Engineer: The target is the AsnC/Lrp ligand binding domain-containing transcription regulator from a Thorarchaeota archaeon.

Target sequence: MIVVKIFLTIKVEPNYTDTVLSQLRSFKEVSQTCLVDRGCYDIIAIIDVESFEDYRVFSVDTLAKLSHLEDYTSFITLGV

Starting nanobody, numbered sequentially: QVQLQESGGGLVQAGESLRLSCAASGGTLSDYILGWFRQAPGKEREFVASIFWASGNTYAMDFVKGRFTISRDNSKNTLYLQMNSLKPEDTAVYYCAAGLVFMSRRREEKYLYWGQGTQVTVSS

The two are predicted to dock like this:
């Protein structure tokens, strides 16, 4: 059951978008990824987890260890 | 509750170096990203560099890459910014800030705790 959905906007170092996209798609928490054509972001990732704590753990254990991320911002849905 | 205090700012000549320090207290930093921001007179505050406290993963903006190095000393709960080859355009108030890893890397509005700032002035 999906309880929490996070939209993650990601800016990647030039020439590393495919590498980061592949890494993101390997994580069970990441249900969808989209490439963004030009602008402030390169990838939008959707993270589906059972609880906010699961997302917090994912961010520290996984997201914070990824190389080539210039920026990311999470938008946590309220489930309504 | 994380409390942050910057030190090490001052007046220097172009080409010189400074090291800024930010002492953190009031909690465990393992869930935090710590960063340096700066604000020049009449300009918006801008992100400079960050470090994920637990992993040590760092990122710095291109305008300081190769000149500024962010680091931390886990035993002293202290964040550093080594600023080399300073230019007059680096003149600003420099802020230490802490945010939760799950929120963002660069967005200042997602950083929860802020120091008071330390002035860095670089003359030609």
């Amino acid at each position: 059951m999906i309880v929490v959905k996070i939209f993650l906007t990601i800016k990647v170092e030039p020439n590393y978008t495919d590498t980061v996209l592949s890494q993101l798609r390997s994580f069970k928490e990441v249900s969808q990824t989209c490439l963004v054509d030009r602008g402030c972001y390169d990838i939008i990732a959707i993270i589906d987890v059972e609880s906010f704590e699961d997302y917090r753990v994912f961010s520290v254990d996984t997201l914070a260890k990824l190389s080539h991320l210039e920026d990311y911002t999470s938008f946590i849905t309220l489930g309504v | 509750q994380v409390q942050l205090q910057e030190s090490g700012g001052g007046l220097v000549q172009a080409g010189e170096s400074l090291r800024l320090s930010c002492a953190a207290s009031g909690g465990t930093l393992s869930d935090y990203i710590l960063g340096w921001f700066r604000q020049a007179p009449g300009k918006e505050r801008e992100f400079v560099a960050s470090i994920f406290w637990a992993s040590g993963n760092t990122y710095a903006m291109d305008f300081v890459k190769g000149r500024f190095t962010i680091s931390r000393d886990n035993s002293k709960n202290t964040l550093y910014l080594q600023m080399n080859s300073l230019k007059p355009e680096d003149t600003a108030v420099y802020y230490c800030a802490a945010g939760l890893v799950f929120m963002s890397r660069r967005r200042e509005e997602k950083y929860l705790y802020w120091g008071q700032g330390t002035q860095v002035t670089v003359s030609s």

Analyst: The structures and binding effects, however plausible, are computed rather than measured.

Engineer: Is Y59D with R105D and R106Y a neutral change for binding?

Analyst: No, it's predicted to be very detrimental. In the starting nanobody, our template, Y59 rests against target E70, R105 hydrogen-bonds to target L69, and R106 forms a salt bridge with target D71. The mutant has no reliable pose. Removing positive charges and adding negative ones probably suits this acidic patch badly.

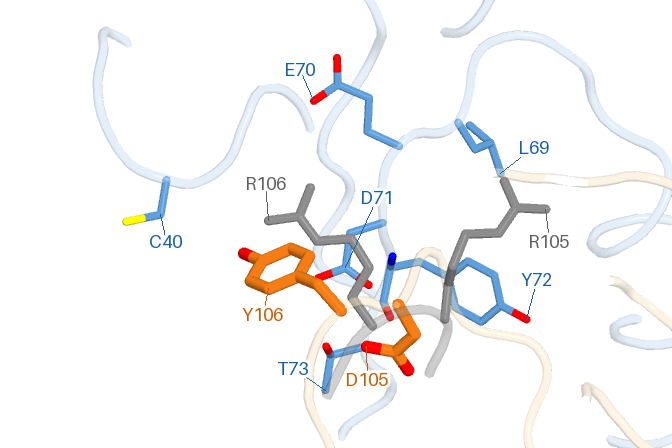
R105D and R106Y overlaid on the template's pose near target L69 to T73, with old side chains gray, new ones orange and target residues blue. The close-ups each come from a single predicted structure, whose polar contacts are dashed; some don't hold up in repeat predictions, and the text doesn't count them.

Engineer: What is the expected outcome of F52T with A54S?

Analyst: Binding is predicted to improve, so this becomes the template. In CDR2, F52 lies against target A64 and Y72, which the smaller threonine only grazes, while S54 newly brushes target V60 and A64. Binder F102 trades packing on target F52 and Y55 for L8 and L63. Less bulk may let it settle among those leucines, though neither mutation is tested alone.

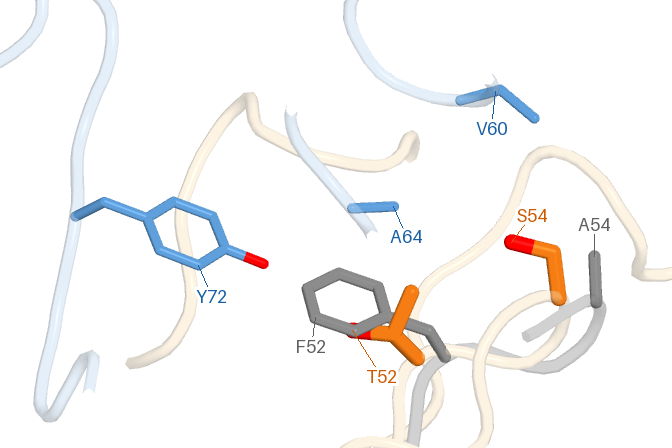
F52T and A54S beside target V60, A64 and Y72.

Engineer: Would I regret ordering N57S, S104N and R106I?

Analyst: Probably; predicted binding gets much worse. Template N57 hydrogen-bonds to the target backbone at A64 and L66, S104 bonds to target Y72 and T73, and R106 pairs with the acidic E70 and D71. The mutant's placement is uncertain, but isoleucine cannot form those salt bridges.

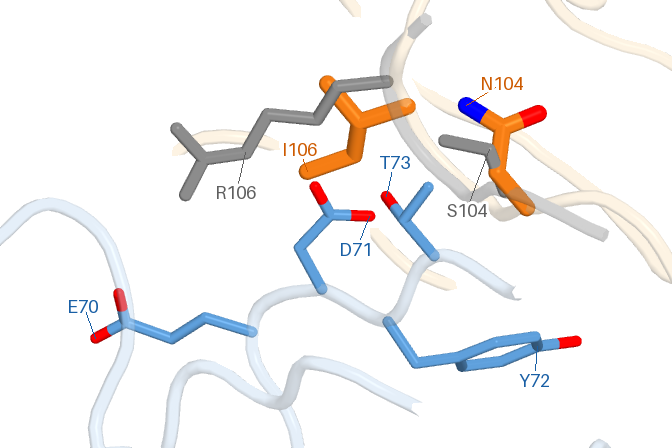
R106I and S104N beside target E70 to T73.

Engineer: T52F with N57T: keep or toss?

Analyst: Toss; modelled binding worsens sharply. The restored phenylalanine leans on target A64 and Y72 again, and binder F102 leaves target L8 and L63 for its earlier contacts. T57 keeps the bond to target A64 but loses L66, perhaps because threonine is shorter than asparagine. Either change could contribute.

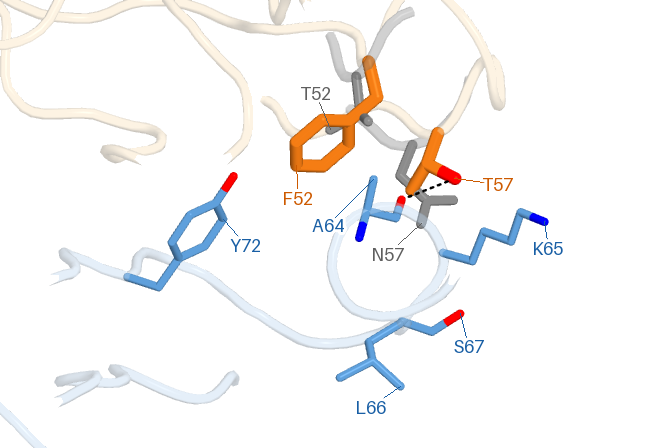
N57T and T52F beside target A64 to S67 and Y72.

Engineer: True or false: N57S with V101P is predicted to strengthen binding.

Analyst: False; it's predicted to be far weaker, with no dependable pose. Serine may not reach the target backbone as N57 does. V101 sits against S59 on the target's helix, and proline would constrain CDR3 there and remove a backbone NH.

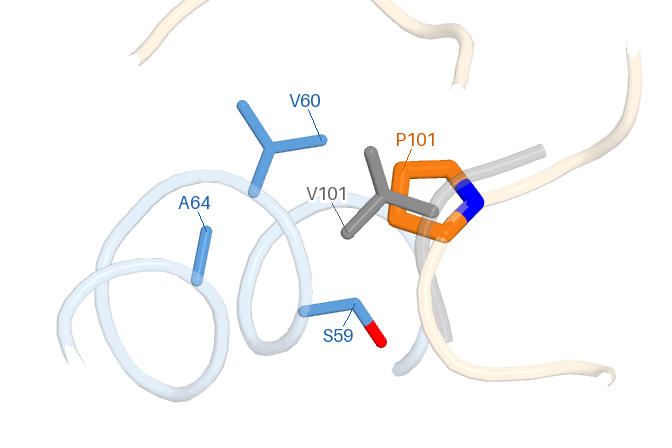
V101P beside target S59, V60 and A64.

Engineer: Would a mutant with I33P, M103F and K110Q be expected to bind less well than the template?

Analyst: Yes, far less well by prediction, and its position is unresolved. I33 and K110 only skim the target, whereas M103 nestles against target F52 and I76 and pairs backbones with S74. A rigid ring may fit there less easily than methionine, or proline may distort CDR1.

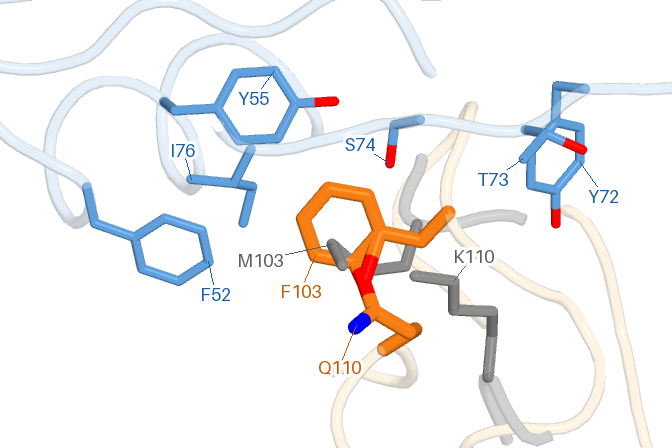
M103F and K110Q near target F52, S74 and I76.

Engineer: Is combining N57S, V101P and M103F neutral?

Analyst: No, it's predicted to be highly detrimental. It disturbs the residues touching the target at A64 and L66, at S59, and at F52 and I76, and no trustworthy pose emerges. The first two mutations already fare badly together, so this says little about phenylalanine.

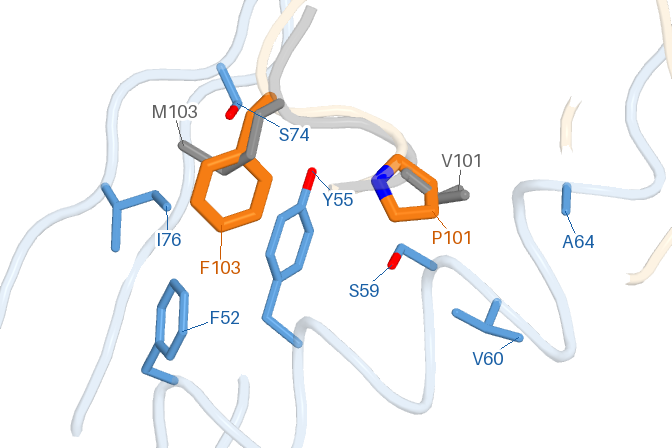
M103F and V101P near target F52, S59, V60 and I76.

Engineer: What should I expect from M103V, S104F and R105N?

Analyst: Predicted binding is much diminished, with no clear pose. This CDR3 stretch runs along a target strand, pairing backbones at Y72 and S74. Phenylalanine lacks the hydroxyl that S104 offers target T73, and valine and asparagine are shorter than the side chains they replace, so the fit may loosen throughout.

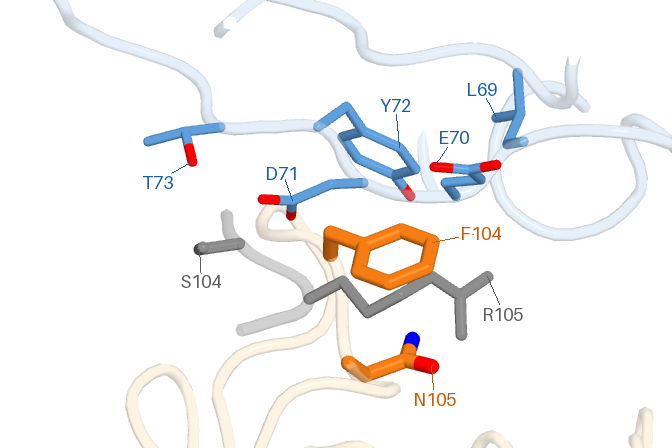
S104F and R105N beside target L69 to T73.

Engineer: Are T52F, N57T and V101P together an order I'd regret?

Analyst: Probably; computed binding falls a long way. Binder F52 regains contact with target A64 and Y72, but T57 again misses target L66. P101 still touches target S59, yet binder S104 loses its hold on T73. Proline might shift the loop, although the other two mutations do poorly without it.

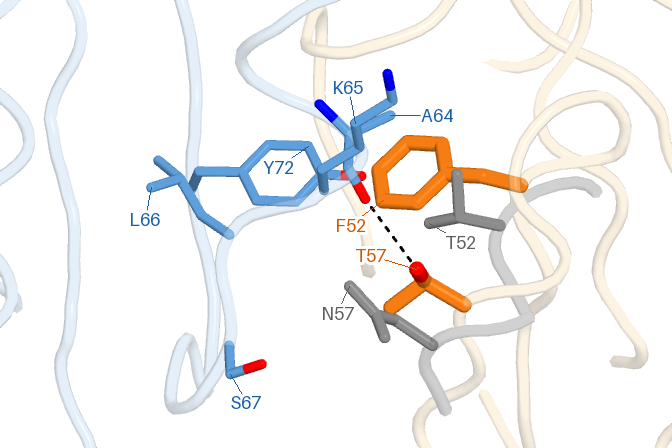
N57T and T52F beside target A64 to S67 and Y72.

Engineer: Keep or toss D31R, N57T and R105P?

Analyst: Toss; predicted binding is far worse, and the pose is in doubt. D31 in CDR1 forms a salt bridge with target R56, so arginine would bring like charges together. Proline at 105 lacks the NH for backbone pairing with target Y72, and threonine may again shorten the reach of position 57.

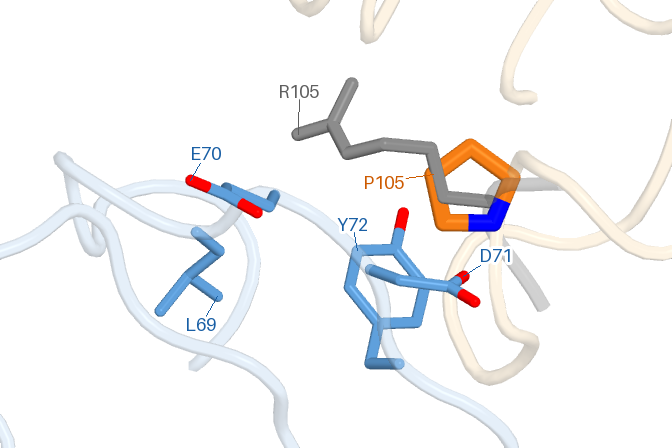
R105P overlaid on the template's pose beside target L69 to Y72.

Engineer: True or false: N57S, V101A, F102Y and S104K tighten predicted binding.

Analyst: False; modelled binding weakens greatly, without a credible pose. Template F102 sits among target L8, L63, A64, L69 and Y72, a largely hydrophobic pocket where a hydroxyl could be costly. Lysine could crowd target T73, while the smaller residues at 57 and 101 offer less contact.

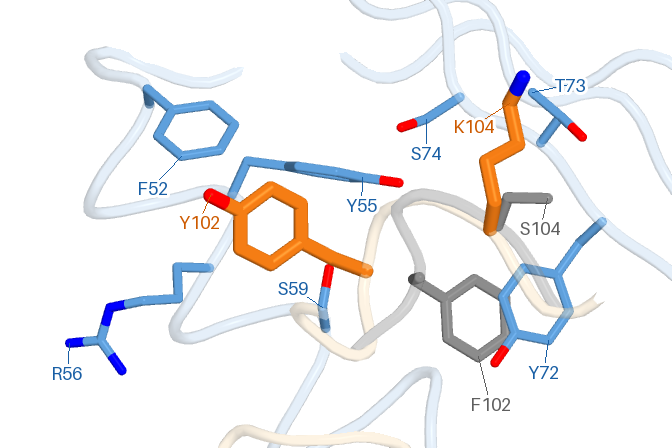
F102Y and S104K overlaid on the template's pose near target Y55, S59 and Y72 to S74.

Engineer: Would S30D, S55T and V101I be expected to bind less well than the template?

Analyst: No, this mutant is predicted to bind better and becomes the template. Where valine lies against target S59, the larger I101 also reaches V60 and A64. D30 makes no lasting contact, and T55, like serine, just brushes target A64. Extra hydrophobic packing on the helix is a plausible but unisolated cause.

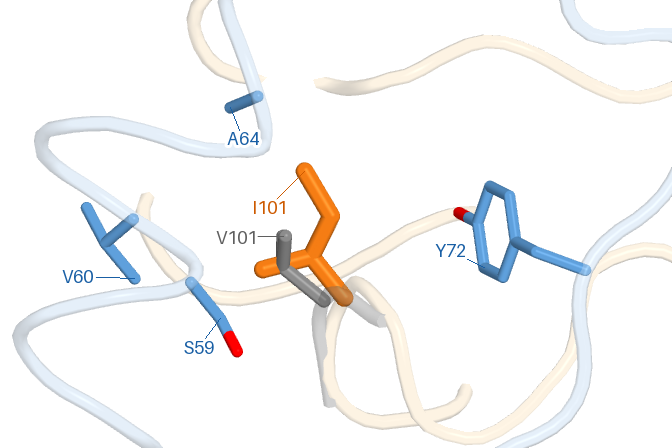
V101I beside target S59, V60, A64 and Y72.

Engineer: Is the set D31R, Y59V, F102V and R107Q neutral?

Analyst: No, it's predicted to be severely detrimental, and it can't be placed reliably. Valines would probably underfill the F102 pocket and cover less of target E70 than Y59 does. Arginine again faces target R56, and glutamine may not keep R107's hydrogen bond to target Y41.

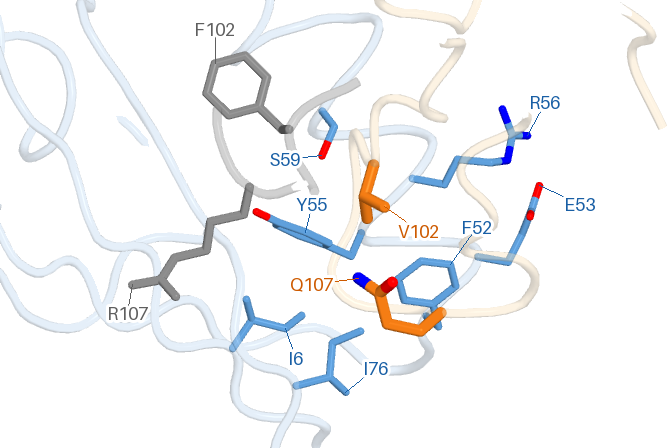
F102V and R107Q overlaid on the template's pose near target F52, Y55, R56 and I76.

Engineer: What's the likely result of F102A with S104K?

Analyst: Binding is predicted to be much weaker, with an uncertain pose. Alanine removes the ring lying among target L8, L63, L69 and Y72, while lysine replaces the compact serine bonded to target Y72 and T73. An empty pocket and a crowded strand are both plausible.

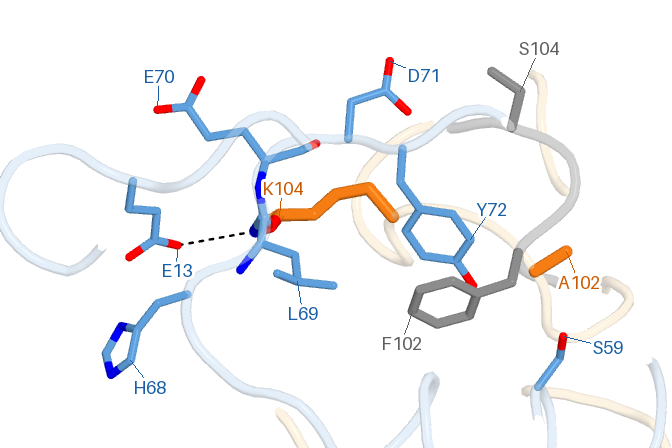
F102A and S104K near target S59 and L69 to Y72.

Engineer: Would I regret D30S, I101V, M103R and R107S?

Analyst: Probably; predicted binding drops steeply. R103 keeps the backbone pairing with target S74 but loses methionine's packing against F52 and I76, suggesting that charge suits this patch poorly. V101 gives up target A64, S107 swaps target Y41 and T73 for a bond to D71, and position 30 stays out of contact.

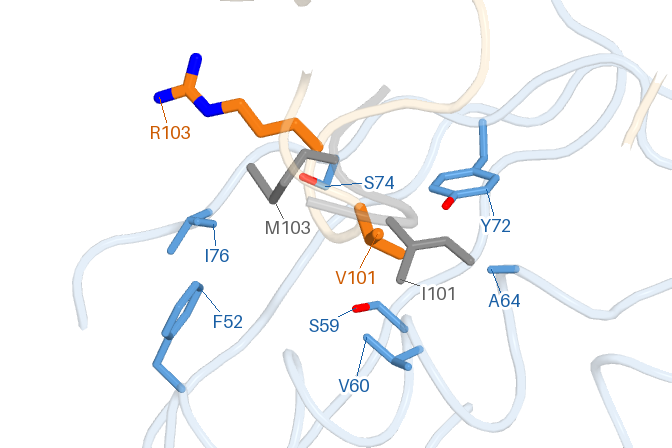
I101V and M103R near target F52, V60, A64, S74 and I76.

Engineer: T55S, T58S, I101V and K110E: keep or toss?

Analyst: Keep; predicted binding improves, making this the template. S55 hydrogen-bonds to the backbone of target A64, and binder N57 now engages both L66 and S67. V101 loses target A64 but bonds to R56 through its backbone, so isoleucine isn't essential. Neither S58 nor E110 holds the target steadily, and K110's bond to target S74 and D31's salt bridge both go. The firmer CDR2 grip may outweigh those losses.

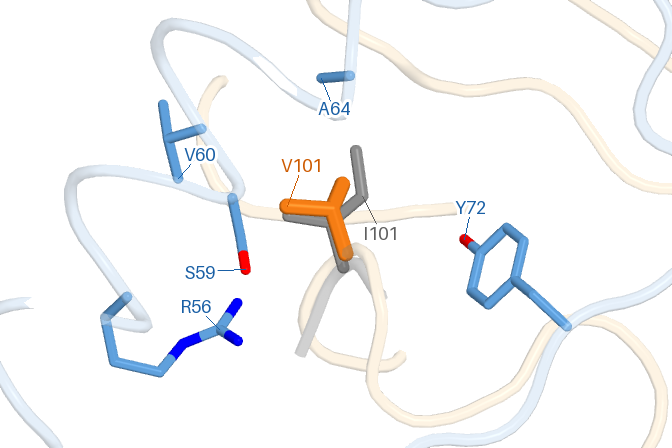
I101V beside target R56, S59, V60, A64 and Y72.

Engineer: True or false: D31M, Y59A and M103H strengthen modelled binding.

Analyst: False; computed binding is far weaker, and no pose is convincing. Template D31 touches target V60 and Y59 covers target E70, which alanine could scarcely do. Histidine also puts a polar ring where M103 meets the hydrophobic target residues F52 and I76.

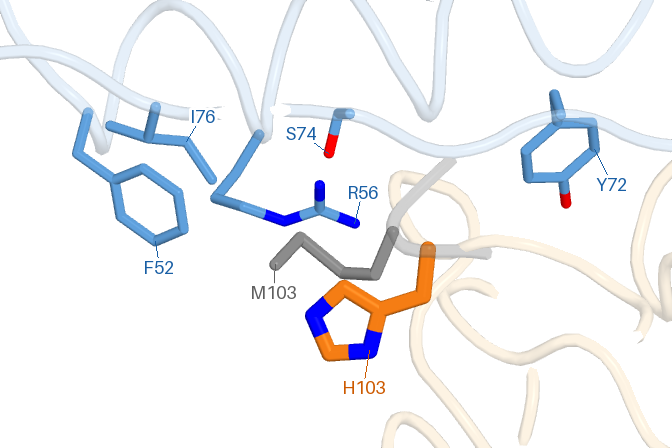
M103H overlaid on the template's pose near target F52, S74 and I76.

Engineer: Would S55R, N57S and S104E be expected to bind less well than the template?

Analyst: Yes, much less well in the prediction, with no settled pose. Both CDR2 mutations replace residues that hydrogen-bond to the target between A64 and S67. Glutamate at 104 adds bulk beside target T73 and negative charge near D71, either of which might disrupt the strand pairing.

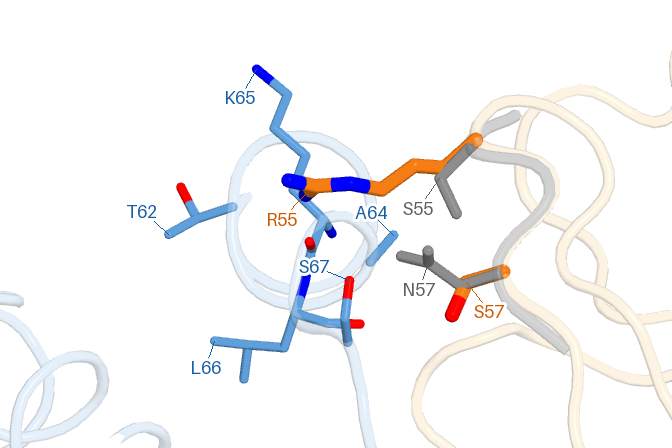
S55R and N57S overlaid on the template's pose beside target A64 to S67.

Engineer: Is T52S with L100Y, M103R and R107H neutral?

Analyst: No, it's predicted to be strongly detrimental. Y100 loses leucine's contact with target R56, and R103 again keeps its bonds to target S74 while abandoning F52 and I76. S52 still grazes target A64, but binder N57 lets go of S67. H107's new bonds to target D71 and T73 apparently don't compensate.

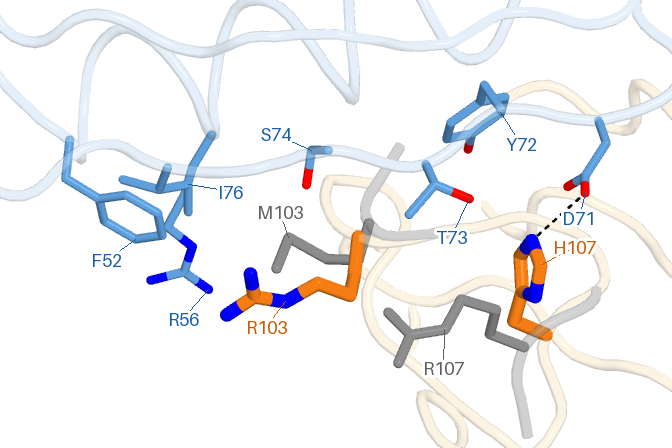
M103R and R107H near target F52, D71, T73, S74 and I76.

Engineer: Which design comes out best overall?

Analyst: The current template, which differs from the start by S30D, F52T, A54S, T58S and K110E. It has a confidently modelled interface and is predicted to bind far better than the starting nanobody.

Its sequence is: QVQLQESGGGLVQAGESLRLSCAASGGTLDDYILGWFRQAPGKEREFVASITWSSGNSYAMDFVKGRFTISRDNSKNTLYLQMNSLKPEDTAVYYCAAGLVFMSRRREEEYLYWGQGTQVTVSS

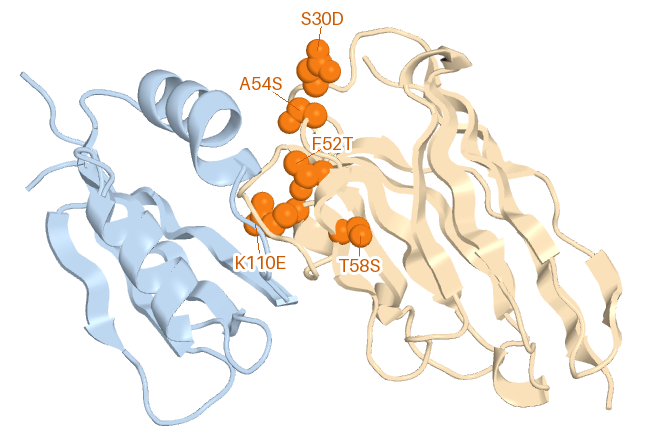
The final complex, with the target pale blue, the binder pale orange and side chains that differ from the start as orange spheres.

Engineer: So what does this target want from a binder?

Analyst: The predictions favor a CDR3 that pairs with the target's strand at Y72 and S74. They favor phenylalanine at binder position 102 for the pocket around target L8, L63 and L69, and flexible, hydrophobic methionine at 103 against target F52 and I76. A small hydroxyl suits 104, arginines at 105 and 106 suit the acidic stretch at target E70 and D71, and valine or isoleucine at 101 fits the helix.

In CDR2, they favor a small residue such as threonine at 52, serine at 55 and asparagine at 57 to bond with the target from A64 to S67, and tyrosine at 59 over target E70.

They disfavor prolines in the contacting part of CDR3, shrinking F102, charge at 103, bulk at 104, shortening N57, and charges that match nearby target residues. Every mutant combines several mutations, so each preference for a single position remains an inference.